A surface that mixes nonpolar and charged groups poses a chemical problem: a binder must cover the oily parts without stripping water from polar atoms it cannot pair. Here the surface belongs to the ribonuclease VapC, and the binder is a nanobody. All structures and changes in binding described are predictions, and none has been measured.

Target sequence: MVIIDTNIIIDHLRQRDKKDTDYMILARDSKSELAISVITLQELYSGSSTKKEEAEKLLLASIAPLKILPYTYEVSQFAGEIMRDSEKPIEFADAAIAATTIVYGGQLLTLDKKDFSHIKDLRIRE

Starting nanobody: EVQLVESGGGLVQPGGSLTLSCAASGFTFSSYNMAWYRQAPGKKRELVAGIIVTGRTTYMDSVKGRFTISRDNAKNSVYLQMNSLRAEDTAVYYCATFYLDGDGEPVSASDLWGQGTLVTVSS

The predicted pose of the binder on its target:
Amino acid sequence: MVIIDTNIIIDHLRQRDKKDTDYMILARDSKSELAISVITLQELYSGSSTKKEEAEKLLLASIAPLKILPYTYEVSQFAGEIMRDSEKPIEFADAAIAATTIVYGGQLLTLDKKDFSHIKDLRIRE
Amino acid sequence: EVQLVESGGGLVQPGGSLTLSCAASGFTFSSYNMAWYRQAPGKKRELVAGIIVTGRTTYMDSVKGRFTISRDNAKNSVYLQMNSLRAEDTAVYYCATFYLDGDGEPVSASDLWGQGTLVTVSS
């Protein structure tokens, strides 16, 4: 399973030519199950562009093939432990996505590998 | 080279105990969910027990209360303590990695399997 960070989806949505986005390359070439956290869905809808029907339709079409993983009690507890035990501050959404990835036993695809590189036991996809 | 090596199998009488070990090498063991699977002759391979990175465990119903999975990340090892063994526990036991699907059900994560260790429970 590959868990896709929010910035991968945002980058895909912003490109006029979507054939060679990191998201499209992953979707085309991967045999793995592709997923996002439900927290990624919240982040995507927090964008003001989703006020417009056409932009929302594009968003929903883009994520339609993806599994949406729940923010369970176990995931939220572990996300809190990551934030508590980290030597540097971690944003809420990053901790939630990292905890989801670890609990589900997957790999994380992200554009900001440095933001995740210090999280113990997190596998980051190259 | 990525390897999983099972050991500790053997012949045991019903009601007996065995401890299986799996030594991992060639990957970052602490970042993987680990499981024991078993396959009896002519049967499908089935999940026996799993342990996720956070330490939470899961067991198939027929082994719950008899078997205990554990891991030692410092030794890159996963263990299966098998107590109160029964004839139906006779199988080849495999160590493997796994992931959870969207419903929280274990799925084999990769082609990463050990060679297996035979457990025979016979009087």
């Amino acid at each position: 399973m590959v868990i896709i960070d929010t910035n991968i989806i945002i980058d895909h949505l912003r490109q006029r030519d979507k054939k060679d986005t990191d998201y499209m390359i992953l979707a085309r070439d991967s045999k793995s199950e592709l997923a996002i956290s439900v927290i990624t869905l919240q982040e995507l809808y927090s964008g003001s562009s989703t006020k417009k029907e056409e932009a929302e339709k594009l968003l929903l079409a883009s994520i339609a093939p993806l599994k949406i993983l729940p923010y369970t009690y176990e995931v939220s507890q572990f996300a809190g432990e990551i934030m508590r035990d980290s030597e540097k501050p971690i944003e809420f959404a990053d901790a939630a996505i990292a905890a989801t990835t670890i609990v589900y036993g997957g790999q994380l695809l992200t554009l900001d590998k440095k933001d995740f590189s210090h999280i113990k036991d997190l596998r980051i996809r190259e | 080279e990525v390897q999983l090596v099972e050991s500790g199998g053997g012949l045991v009488q019903p009601g007996g105990s065995l401890t299986l070990s799996c030594a991992a090498s060639g990957f970052t063991f602490s970042s993987y969910n680990m499981a024991w699977y078993r396959q009896a002759p002519g049967k499908k391979r089935e999940l026996v027990a799993g342990i996720i990175v956070t330490g939470r465990t899961t067991y198939m119903d027929s082994v719950k209360g008899r078997f205990t999975i554990s891991r030692d990340n410092a030794k890159n090892s996963v263990y299966l303590q098998m107590n109160s063994l029964r004839a139906e526990d006779t199988a080849v036991y495999y160590c493997a990695t796994f992931y959870l699907d969207g419903d929280g059900e274990p799925v084999s994560a990769s082609d990463l399997w050990g060679q297996g260790t035979l457990v025979t429970v016979s009087s």

Numbering runs sequentially along each chain and follows no antibody scheme. Every trial mutates the binding loops (CDRs) of the parent, the best nanobody so far.

## Trial 1: positions 99 and 102

What do tryptophan in place of Tyr99 and aspartate in place of Gly102, both in CDR3, do?

Result: The pair is computed to be unfavorable. Neither this variant nor the starting nanobody docks reliably, so contacts cannot explain the difference.

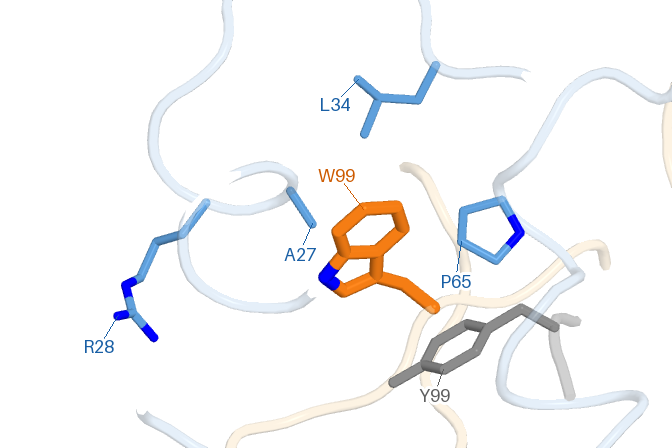
Tryptophan in place of Tyr99 near target Ala27, Arg28, Leu34 and Pro65, with the parent overlaid on the variant's pose (old side chain gray, new orange, target blue). These views use one predicted model apiece and draw its polar contacts as dashes; the text counts only contacts that most of the models share.

## Trial 2: positions 54, 109 and 110

What follows from leucine in place of Thr54 in CDR2, with aspartates in place of Ala109 and Ser110 in CDR3?

Result: The modelled interaction gets much stronger, and this variant becomes the parent. A defined complex emerges, with Leu54 against target Phe78. Neither aspartate keeps a steady target contact, so nonpolar packing by leucine is the likeliest cause, although it is not tested alone.

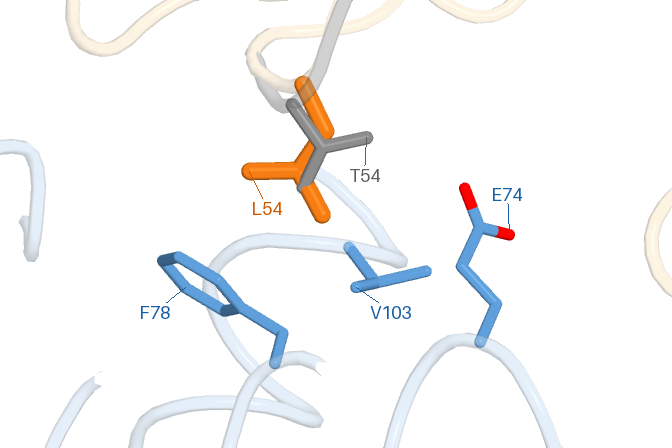
Leucine in place of Thr54, with target Glu74, Phe78 and Val103.

## Trial 3: positions 32, 52 and 99

How does one mutation in each CDR fare: alanine in place of Tyr32, leucine in place of Ile52 and tryptophan in place of Tyr99?

Result: The calculation strongly disfavors the set. In the parent, Tyr32 lies against target Arg123 and hydrogen-bonds to it, Ile52 grazes target Glu74 and Val103, and Tyr99 rests on target Met1 and Gly105. The variant has no reliable placement, perhaps partly because alanine lacks both ring and hydroxyl.

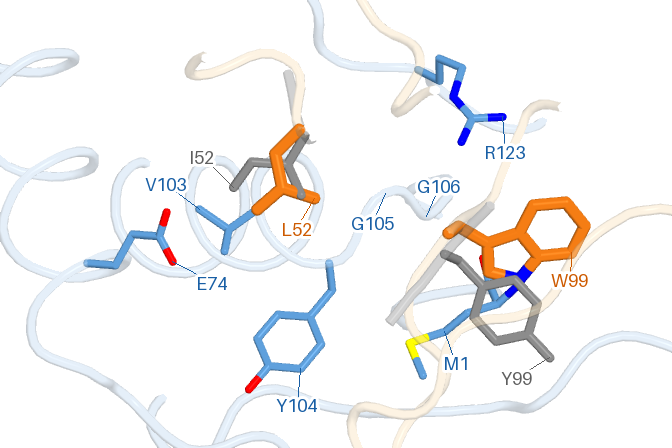
Tryptophan in place of Tyr99 and leucine in place of Ile52, overlaid on the parent's pose near target Met1, Glu74, Val103 and Gly105.

## Trial 4: position 101

What does valine in place of Asp101 do in CDR3?

Result: The modelled interaction gets weaker. Aspartate brushes target Met1, Glu33 and Tyr104. Valine loses only the light Glu33 contact, while the binder's Gly102 backbone gains a hydrogen bond to target Tyr104. These contacts do not explain the decline.

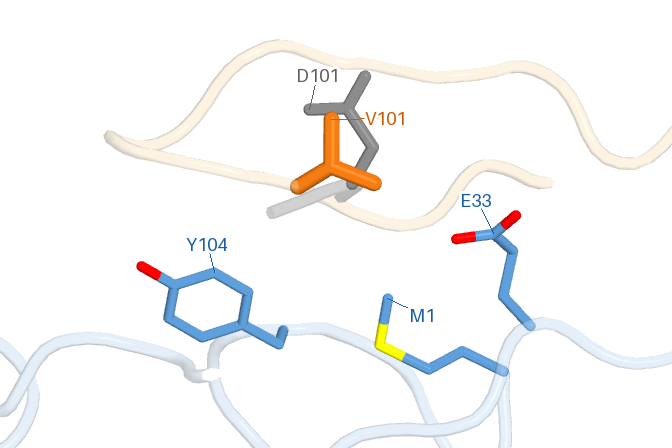
Valine in place of Asp101, with target Met1, Glu33 and Tyr104.

## Trial 5: positions 100 and 101

What about isoleucine in place of Leu100 and arginine in place of Asp101?

Result: This CDR3 pair is computed to be very unfavorable. The parent's Leu100 holds target Tyr104 by packing and by a hydrogen bond between backbones, whereas the variant docks uncertainly. Isoleucine's branching near the backbone could interfere, as could the reversed charge at 101.

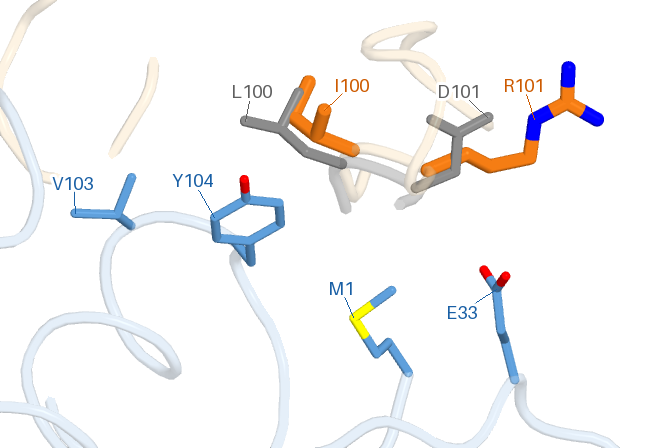
Isoleucine in place of Leu100 and arginine in place of Asp101, overlaid on the parent's pose near target Met1, Glu33 and Tyr104.

## Trial 6: positions 31, 54 and 100

What happens with asparagine in place of Ser31 in CDR1, threonine in place of Leu54 and valine in place of Leu100?

Result: The modelled interaction gets far weaker, leaving no dependable complex. The parent's Ser31 sits against target Asp121 and Arg123, its backbone hydrogen-bonded to the arginine. Both leucines, which meet target aromatic rings, are also shortened, so no single mutation can be blamed.

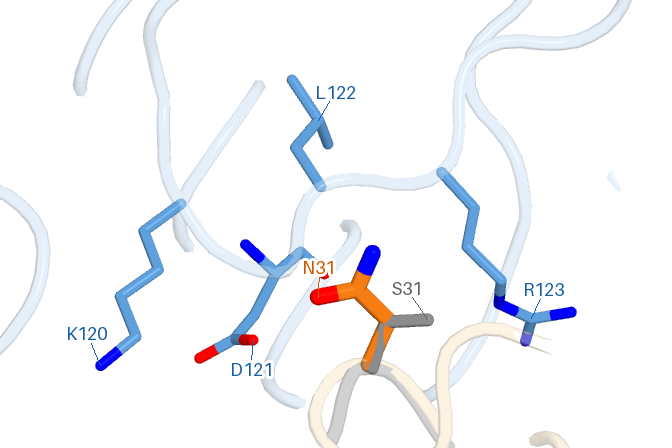
Asparagine in place of Ser31, overlaid on the parent's pose near target Asp121 and Arg123.

## Trial 7: positions 31, 33 and 99

How do asparagine in place of Ser31, valine in place of Asn33 and glycine in place of Tyr99 fare together?

Result: They are heavily disfavored by the calculation, and docking becomes uncertain. The parent's Asn33, in CDR1, only skims target residues 102 to 105. Glycine removes the ring that covers target Met1 and Gly105, a plausible cost that cannot be separated from the other mutations.

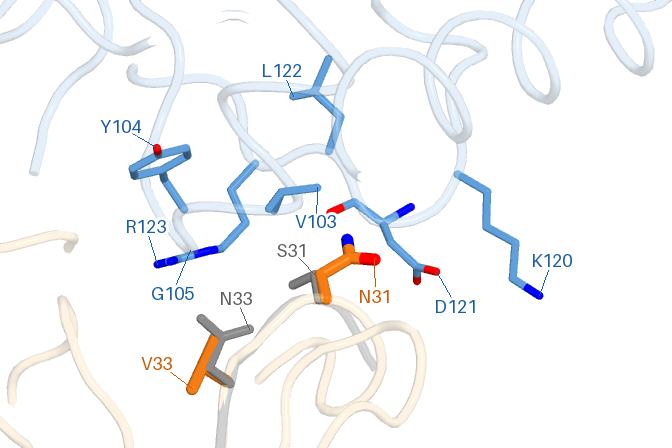
Asparagine in place of Ser31 and valine in place of Asn33, overlaid on the parent's pose near target Val103, Gly105, Asp121 and Arg123.

## Trial 8: position 31

What does threonine in place of Ser31 do alone?

Result: It is computed to be strongly unfavorable, with no trustworthy pose. Threonine keeps the hydroxyl and adds just a methyl group, which suggests that serine's fit against target Asp121 and Arg123 leaves little room. Both asparagine variants agree with that reading.

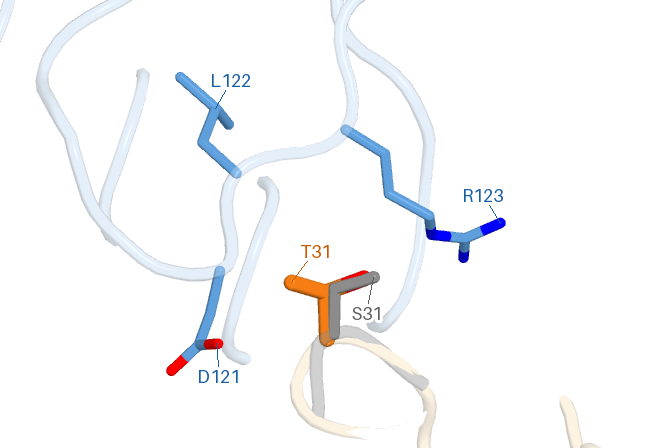
Threonine in place of Ser31, overlaid on the parent's pose near target Asp121, Leu122 and Arg123.

## Trial 9: position 33

What is the effect of histidine in place of Asn33?

Result: The calculation favors it, and it is carried forward. Where asparagine only skims the surface, histidine hydrogen-bonds to the backbone of target Val103 and Gly105 and lies against Gly105. Its ring probably reaches backbone groups that the shorter amide misses. Binder Leu54 also gains packing with target Ile102.

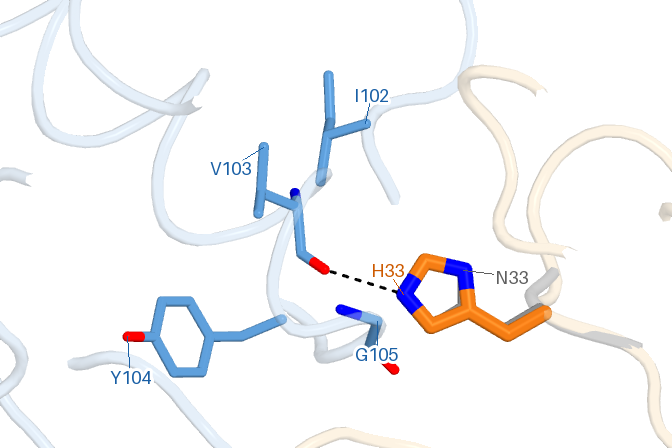
Histidine in place of Asn33, with target Ile102, Val103, Tyr104 and Gly105.

## Trial 10: positions 54, 101 and 102

What comes of tyrosine in place of Leu54, asparagine in place of Asp101 and aspartate in place of Gly102?

Result: The modelled interaction weakens sharply, and no pose is convincing. In the parent, Leu54 fits against target Phe78 and Ile102, while Gly102 lightly meets target Met1, Leu69 and Pro70. Either bulk at 54 or charge at 102 might disturb these nonpolar patches.

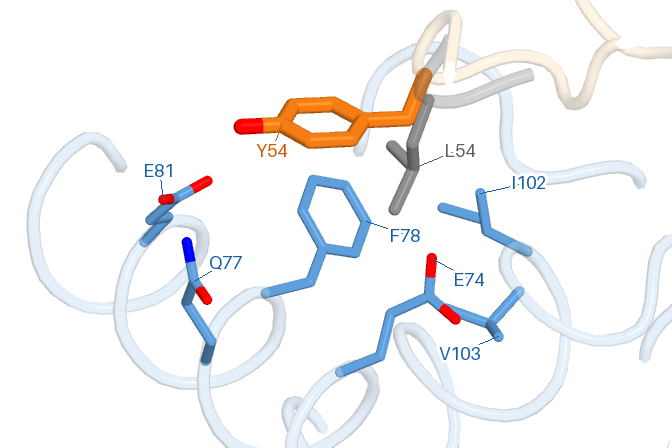
Tyrosine in place of Leu54, overlaid on the parent's pose near target Phe78 and Ile102.

## Trial 11: the same three positions

And with tryptophan in place of Leu54, isoleucine in place of Asp101 and aspartate in place of Gly102?

Result: This set is also strongly disfavored by the calculation and lacks a reliable pose. Tryptophan may be too large for leucine's spot by target Phe78 and Ile102. However, both aromatic variants also lose Asp101 and gain Asp102, so the cause stays open.

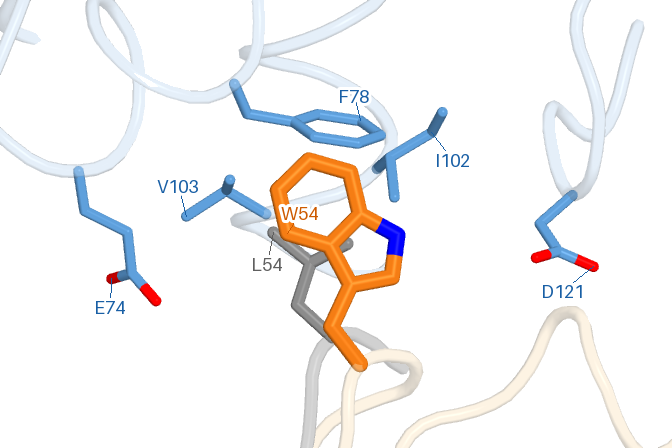
Tryptophan in place of Leu54, overlaid on the parent's pose near target Phe78 and Ile102.

## Trial 12: position 102

What does glutamate in place of Gly102 do alone?

Result: The mutation is computed to be highly unfavorable, and the defined complex is lost. Glycine's target neighbors, Met1, Leu69 and Pro70, are nonpolar, so a carboxylate may shed water there without adequate compensation. The same cost could affect the aspartate variants.

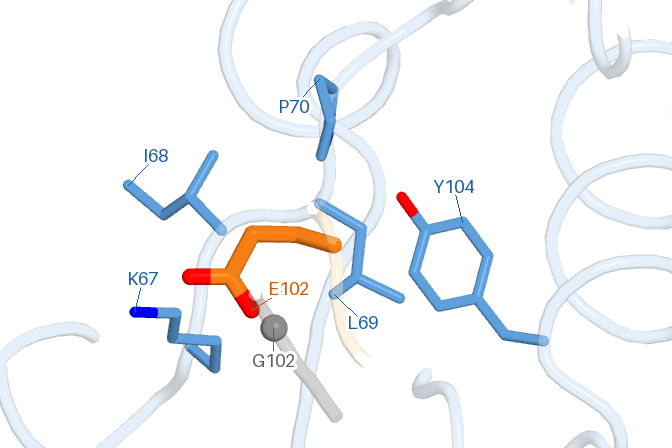
Glutamate in place of Gly102, overlaid on the parent's pose near target Lys67, Leu69 and Pro70.

## Trial 13: positions 32 and 100

How do histidine in place of Tyr32 and threonine in place of Leu100 fare?

Result: The modelled interaction becomes much weaker, with no settled placement. Histidine may fall short of tyrosine's hydrogen bond to target Arg123, and threonine offers target Tyr104 less nonpolar surface than leucine. Either could contribute.

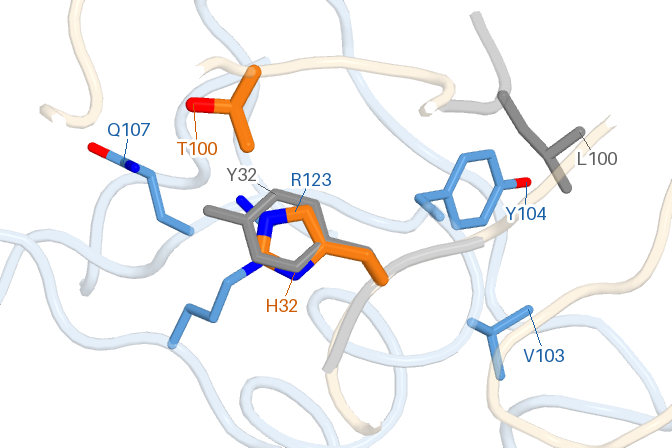
Histidine in place of Tyr32 and threonine in place of Leu100, overlaid on the parent's pose near target Tyr104 and Arg123.

## Trial 14: positions 102 and 108

What do prolines in place of Gly102 and Ser108 do in CDR3?

Result: The pair is computed to be favorable, giving a new parent. Glycine's glancing contacts give way to Pro102 nestled against target Lys67 and Leu69, while position 108 has no stable target contact before or after. Added packing and a stiffer loop may both help, but neither proline is tested separately.

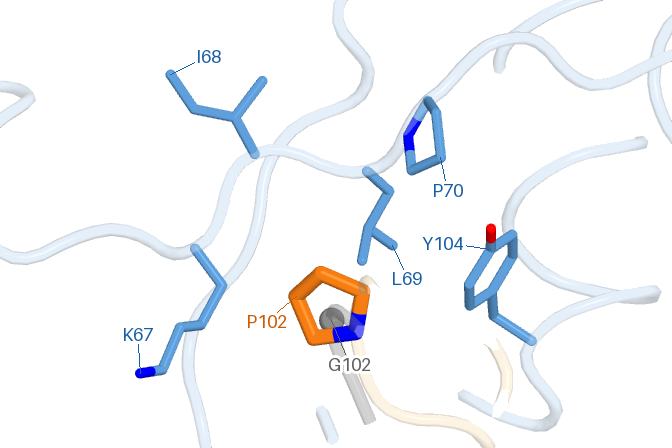
Proline in place of Gly102, with target Lys67, Leu69 and Pro70.

## Trial 15: positions 56 and 100

What follows from histidine in place of Arg56 in CDR2 and tryptophan in place of Leu100?

Result: The calculation disfavors the pair by a wide margin and finds no dependable pose. The parent's Arg56 forms a salt bridge with target Glu74, which the shorter, mostly neutral histidine is unlikely to keep. Tryptophan may also crowd target Tyr104.

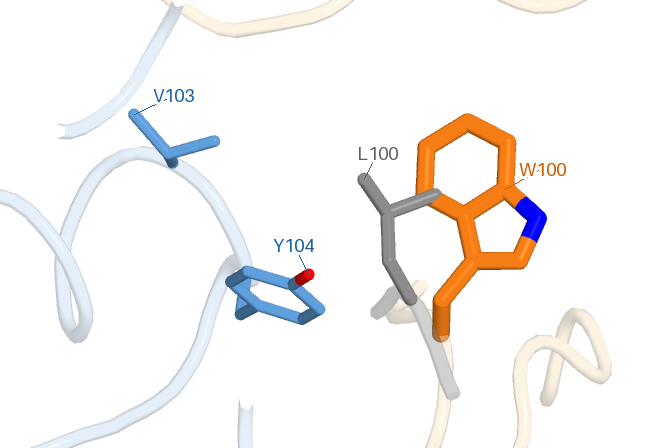
Tryptophan in place of Leu100, overlaid on the parent's pose near target Val103 and Tyr104.

## The design and its site

The best design comes from trial 14 and carries His33, Leu54, Pro102, Pro108, Asp109 and Asp110. Its interface is confidently predicted, and its modelled interaction is far stronger than the starting nanobody's.

Final sequence: EVQLVESGGGLVQPGGSLTLSCAASGFTFSSYHMAWYRQAPGKKRELVAGIIVLGRTTYMDSVKGRFTISRDNAKNSVYLQMNSLRAEDTAVYYCATFYLDPDGEPVPDDDLWGQGTLVTVSS

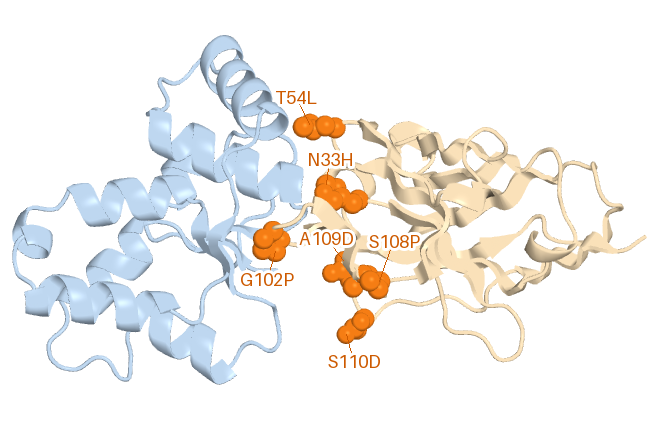
The final complex, with the target pale blue, the binder pale orange and side chains that differ from the start as orange spheres.

In CDR1, the predictions favor closely fitted hydrogen-bonding residues: Ser30 and a small Ser31 at target Asp121, Tyr32 at target Arg123, and His33 reaching the backbone of target Val103 and Gly105. In CDR2, they favor aliphatic Val53 and Leu54 over the target's Ile102 and Phe78 patch, with positive Arg56 opposite target Glu74. In CDR3, they favor aromatic Tyr99 on target Met1, Glu33 and Gly105, Leu100 paired with target Tyr104, and compact, nonpolar Pro102 against target Lys67 and Leu69.

The calculation argues most directly against threonine at binder position 31, valine at 101 and glutamate at 102. Aromatics at 54 and replacements of Tyr32, Arg56, Tyr99 or Leu100 also look best avoided, though that evidence comes only from combined mutations.